Mutating a minibinder against a bacterial Pleckstrin homology domain-containing protein

Target, a bacterial Pleckstrin homology domain-containing protein: MGALLADEVAERIRSVSRTALGESCRSVTYFTKDDFEQLYLRDDLEKDADLTGFIGHEWRGFRLTQAAYEGTELGKYKYTVRAFENGYLIRVTGDREGVFVTTDPRPLHDFETVADALREVFREDL

Starting binder: GVRLDFTHPEFYAFVDRVLDDPDFAARQAERFSSENEFFEILAHANEASPHPGKTFYHVVGDYYVKIIVTEERVIIEVEPLAEVLRRQ

Computed backbone of the complex, before any changes:
């Protein structure tokens, strides 16, 4: 499959992620319901061959959680963070698309910073 | 109690149908106090599903929820919390 994004938008997503996380940024992946495009991978890491199963799981999780908590006093969804032994995954998901970023461990404030920057790109360019 | 027993592909298909078909979702949710609780239970099961060999426990509203994940199956057992507490 060819590119899912215009080069300018892909570069903006890479740039906001790398600016927020610096050398800690591990990967940046754009996805839709059916497809994905890895926009950045840190030089010391190996490319994952197929993210389809993972993206399906993340997409179902987002939709179920929206249905479970829609209309609560907490307000609308902003972003998801997953913590792992060696790092973190930050995901921002809209109605038809999303981005997830993986990073070495960072202070929690940095996750909100990158998520807010990514949400701004969605509102301006996607 | 309620017991839902799926292969992994059946679970994914069930979730997709629940999310895409409001009438189907409403019929499935009739067994629970609310649709929100039903969706929350499924969210927990989806979160559990990549972890074969484990069992997960949750309290959702008035229900005790047990999620059993194997290499082949995703099993969701739901019973009223009051019944579980009475057994203790």
């Amino acid at each position: 499959m060819g590119a899912l994004l215009a080069d300018e938008v892909a570069e903006r997503i890479r740039s906001v992620s790398r600016t927020a996380l610096g050398e800690s940024c591990r990967s940046v992946t754009y996805f839709t319901k059916d497809d994905f495009e890895q926009l950045y991978l840190r030089d010391d890491l190996e490319k994952d061959a197929d993210l389809t199963g993972f993206i399906g799981h993340e997409w179902r999780g987002f939709r179920l959680t929206q249905a479970a908590y829609e209309g609560t006093e907490l307000g609308k969804y902003k972003y998801t963070v997953r913590a792992f032994e060696n790092g973190y995954l930050i995901r921002v998901t809209g109605d038809r698309e999303g981005v997830f970023v993986t990073t070495d461990p960072r202070p929690l404030h940095d996750f909100e910073t990158v998520a807010d920057a990514l949400r701004e790109v969605f509102r301006e360019d996607l | 109690g309620v017991r839902l027993d799926f292969t992994h592909p059946e679970f994914y298909a069930f979730v997709d149908r629940v999310l895409d078909d409001p009438d189907f979702a409403a019929r499935q949710a009739e067994r629970f106090s609310s649709e929100n609780e039903f969706f929350e239970i499924l969210a927990h099961a989806n979160e559990a599903s990549p972890h074969p060999g484990k069992t997960f426990y949750h309290v959702v509203g008035d229900y005790y929820v047990k999620i059993i994940v194997t290499e082949e199956r995703v099993i969701i057992e739901v019973e009223p919390l009051a019944e579980v507490l009475r057994r203790q």

All structures and binding changes here come from computer predictions of each variant's interface, not from measurements.

1. Mutating the binder from E to I at position 47 is expected to make it a much weaker binder. In the starting design, E47, on helix 3, forms a salt bridge with target R82. Isoleucine cannot pair with that charge, and the variant has no reliably predicted placement.

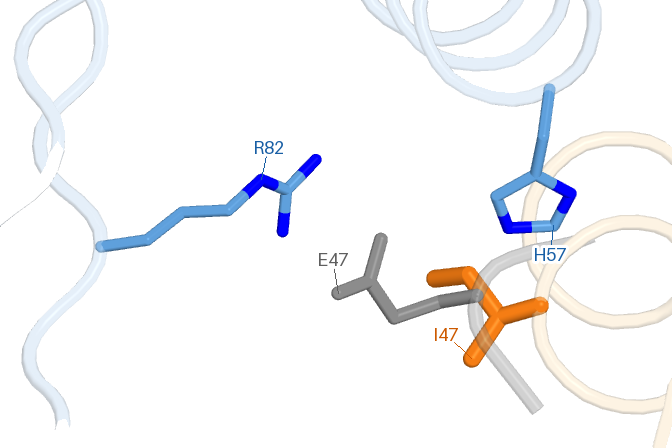
E to I at position 47 near target H57 and R82, with the old side chain gray, the new one orange and target residues blue. Only one of the repeated predictions is pictured each time, with dashes for its possible hydrogen bonds; a bond that most other predictions lack is treated as absent in the text.

2. With N to Q at position 36, a stronger binder is expected. Both amides hydrogen-bond to the backbone of target A68, but the longer glutamine also rests against that residue, which may explain the gain. This becomes the best design so far.

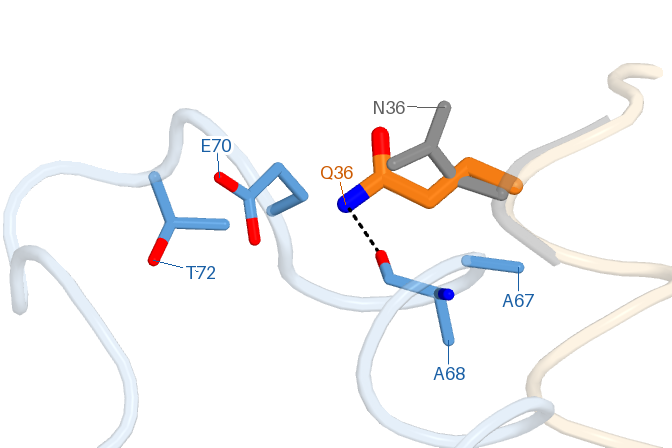
N to Q at position 36, near target A67, A68, E70 and T72.

3. P to F at position 50 is expected to give a weaker binder. Either ring lies against target H57, but binder N46 loses its hydrogen bond to target R60. The bulkier side chain may disturb its neighbors on helix 3.

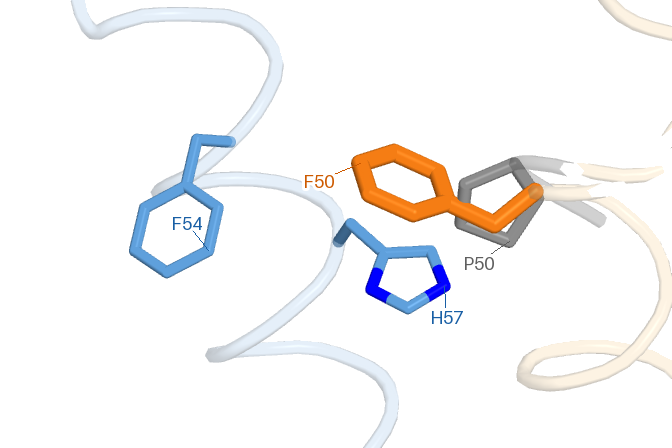
P to F at position 50, near target F54 and H57.

4. A much weaker binder is expected from L to W at position 19. On helix 1, L19 nestles against target R63 and L64, and its backbone hydrogen-bonds to R63. With tryptophan the docking is uncertain, suggesting that the large ring fits this spot poorly.

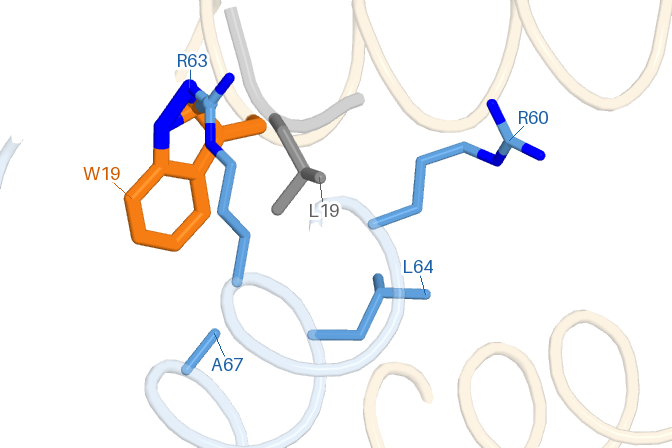
L to W at position 19, near target R60, R63, L64 and A67.

5. This trial combines L to F at position 42, E to M at 47 and P to Y at 50, and is expected to yield a much weaker binder. Positions 42 and 50 still meet target L64 and H57, respectively, but M47 only grazes target R82. Binder E40 loses its packing against target Y69, and binder N46 its hydrogen bond to target R60. New salt bridges, from binder D16 and D20 to target R60 and K33, apparently cannot compensate.

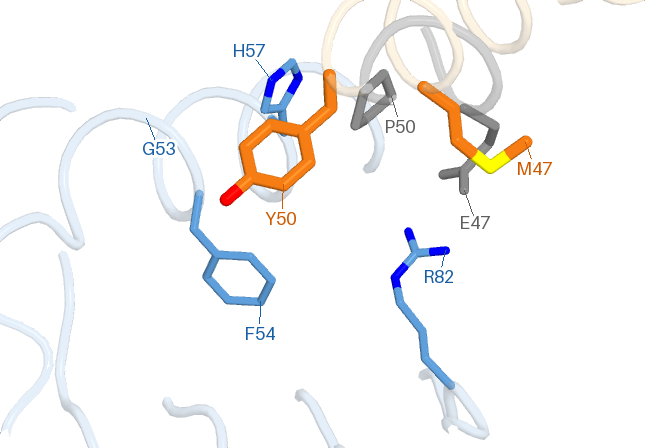
P to Y at position 50 and E to M at 47, near target F54, H57 and R82.

6. Together, L to G at position 19, F to W at 39 and N to Y at 46 are expected to make a much weaker binder. The original residues span the interface: L19 at target R63 and L64, F39 at target A67 and A68, and N46 hydrogen-bonding to target H57 and R60. No dependable complex emerges, and the blame cannot be divided.

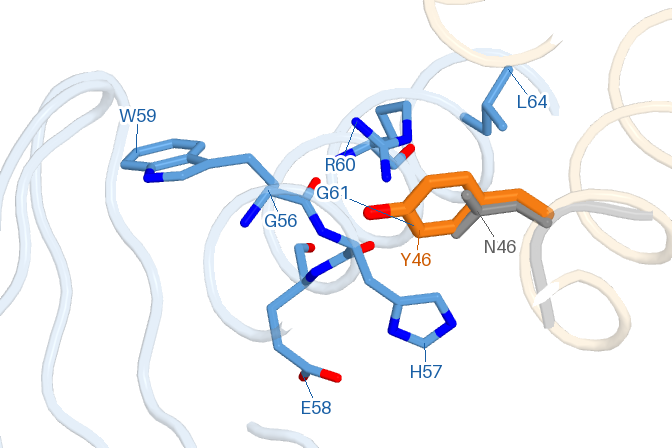
N to Y at position 46, laid onto the earlier design's pose near target H57, R60 and L64.

7. E to N at position 47 is expected to leave a much weaker binder, with no trustworthy binding arrangement. Asparagine is polar but shorter and neutral, so polarity alone seems unable to replace the salt bridge to target R82.

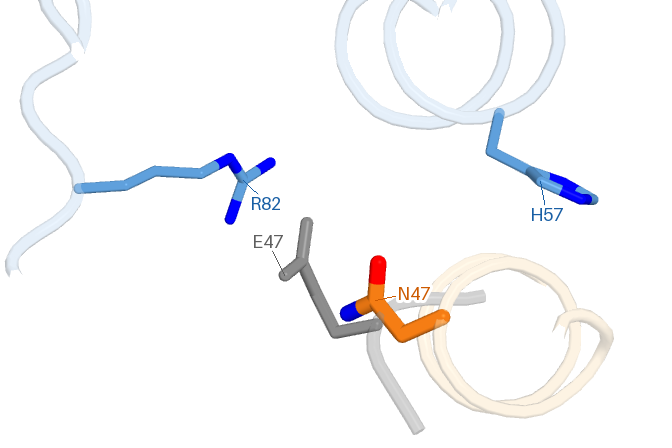
E to N at position 47, near target H57 and R82.

8. The variant with Y to Q at position 12, N to W at 46 and P to M at 50 is expected to be a stronger binder. Q12 and M50 keep their predecessors' contacts with target R60 and H57, respectively. W46 gives up the hydrogen bond to R60 but adds packing and hydrogen bonding with H57, while still covering R60 and target L64. Binder D16 gains a salt bridge to R60, and binder F39 reaches L64. The indole's broad surface plausibly helps, though no mutation is isolated. All three are carried forward.

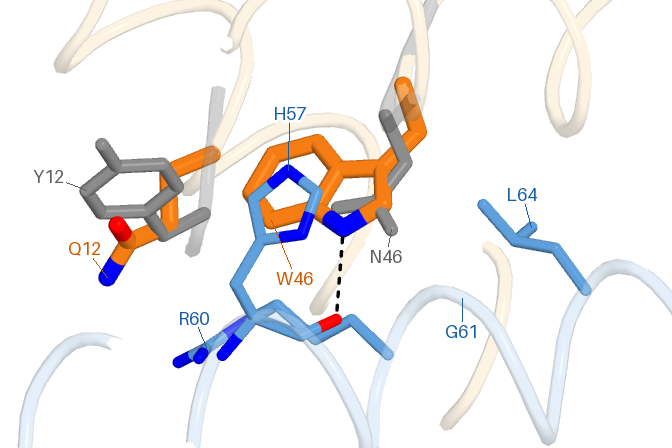
N to W at position 46 and Y to Q at 12, near target H57, R60, G61 and L64.

9. With Q to R at position 12, Q to M at 36 and E to K at 40, the design is expected to be neither a stronger nor a weaker binder. R12 still touches target R60 but brings like charges together. M36 loses the hydrogen bond to target A68, and K40 trades a hydrogen bond to target Y69 for contact with A68, while staying against Y69. Gains and losses may cancel, and none of the mutations is kept.

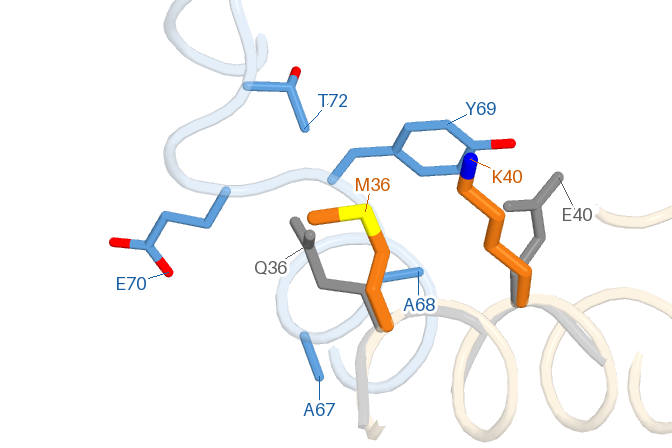
E to K at position 40 and Q to M at 36, near target A68 and Y69.

10. Q to W at position 12, L to I at 19 and M to S at 50 are expected to produce a much weaker binder. Positions 12 and 50 keep their partners, target R60 and H57. I19, however, shifts from target L64 toward R60 and loses the backbone hydrogen bond to target R63, whose salt bridge with binder D20 also disappears. Leucine's exact shape may matter, although the other mutations could contribute.

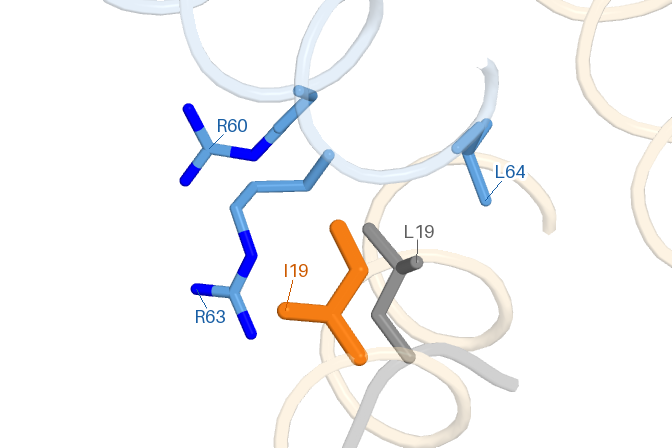
L to I at position 19, near target R60, R63 and L64.

11. A stronger binder is expected from P to E at position 9, D to E at 23, A to V at 43 and H to T at 51. Only position 43 consistently touches the target, meeting L64 before and after, while binder V15 loses contact with target R60. Valine may fill the space beside L64 more fully, but the contacts do not clearly explain the gain. All four mutations enter the best design so far.

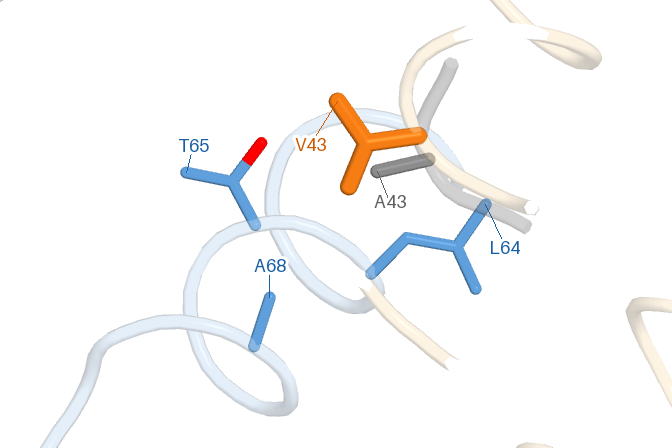
A to V at position 43, near target L64, T65 and A68.

12. Combining D to N at position 16, L to Y at 19, F to Y at 39 and L to M at 42 is expected to give a much weaker binder. The mutations remove the charge paired with target R60 and alter much of the hydrophobic surface around target L64. The complex cannot be modelled reliably, leaving individual effects unknown.

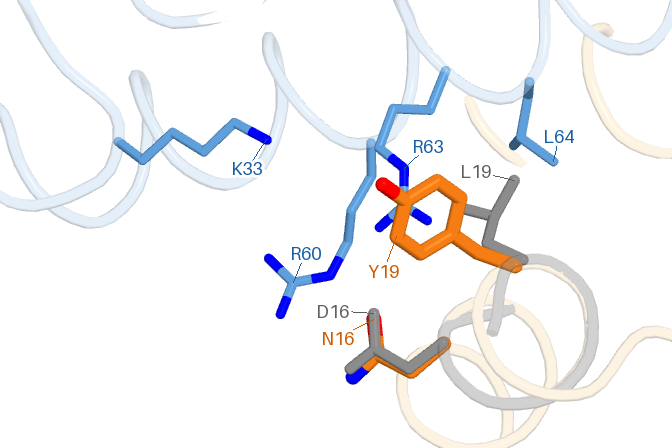
L to Y at position 19 and D to N at 16, laid onto the earlier design's pose near target K33, R60, R63 and L64.

13. V to L at position 15, Q to N at 36 and W to N at 46 add up to what is expected to be a weaker binder. L15 and binder L19 gain contact with target R60, and N36 hydrogen-bonds to target A68, which Q36 by now only brushes. N46 keeps some hydrogen bonding to target H57 but lacks tryptophan's packing against H57 and R60, a plausible source of the decline.

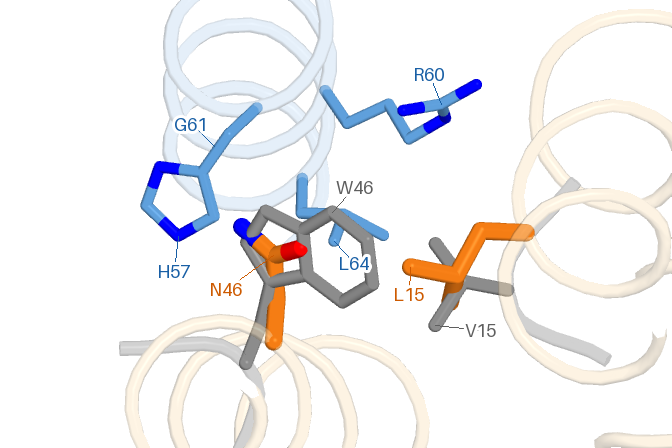
W to N at position 46 and V to L at 15, near target H57, R60 and L64.

14. After S to E at position 49, the design is expected to be about as strong a binder as before. Serine hardly reaches target H57, whereas glutamate hydrogen-bonds to it. The bond may do little more than repay the cost of displacing water, and the mutation is not kept.

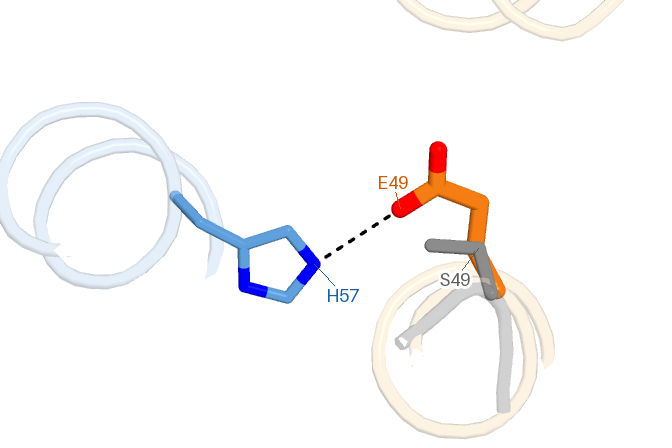
S to E at position 49, near target H57.

15. E to Y at position 47 is expected to result in a much weaker binder. Tyrosine lies against target H57, G61 and R82, and even hydrogen-bonds to R82, but the salt bridge is gone. As with the other replacements here, the missing negative charge is the likely cause.

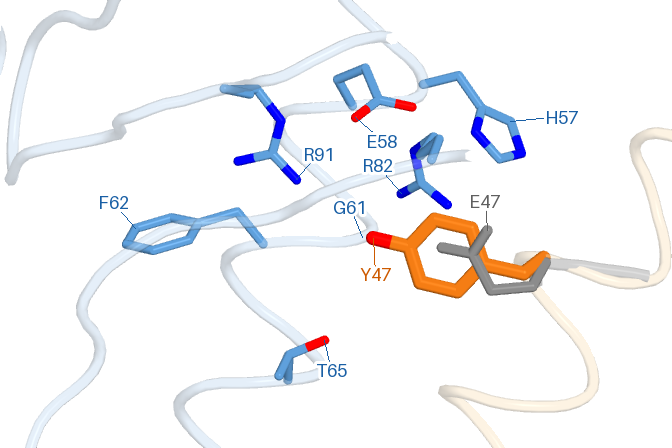
E to Y at position 47, near target H57, G61 and R82.

16. A weaker binder is expected with D to M at position 20, F to L at 39 and E to N at 40. M20 abandons the salt bridge to target R63. L39 still meets target A67 and A68 but no longer L64, and N40 keeps the hydrogen bond to target Y69 without lying against it. Any of these losses could contribute.

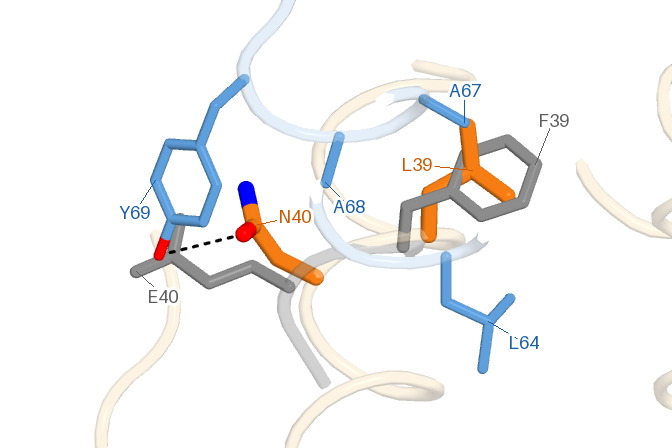
F to L at position 39 and E to N at 40, near target L64, A67, A68 and Y69.

The best design overall comes from trial 11 and includes the mutations of trials 2 and 8. It is expected to be a much stronger binder than the starting design, and its interface is predicted with confidence.

Final binder: GVRLDFTHEEFQAFVDRVLDDPEFAARQAERFSSEQEFFEILVHAWEASMTPGKTFYHVVGDYYVKIIVTEERVIIEVEPLAEVLRRQ

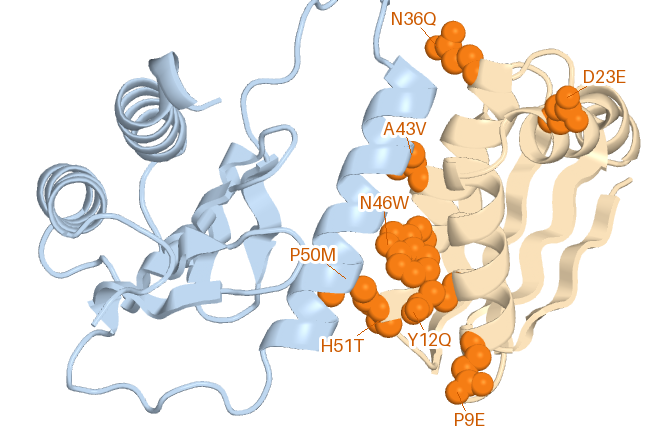
The final complex, with the target pale blue, the binder pale orange and side chains that differ from the start as orange spheres.

Against this target, the predictions favor a hydrophobic core flanked by acidic residues. Binder V15, L19, F39, L42, V43 and W46 surround L64 on the target's helical face, while binder D16, D20 and E47 pair with target R60, R63 and R82. The clearest preference is for glutamate at 47, followed by leucine at 19.

Near target H57, the predictions favor a broad tryptophan at 46 and a flexible methionine at 50, though both are supported only in combinations. Glutamine at 36 helps when introduced but makes little contact in the end, and binder E40 holds target Y69, although a variant with lysine there fares similarly. The predictions argue against neutral residues at 47, tryptophan at 19 and phenylalanine at 50, and against assuming that an added hydrogen bond improves a design.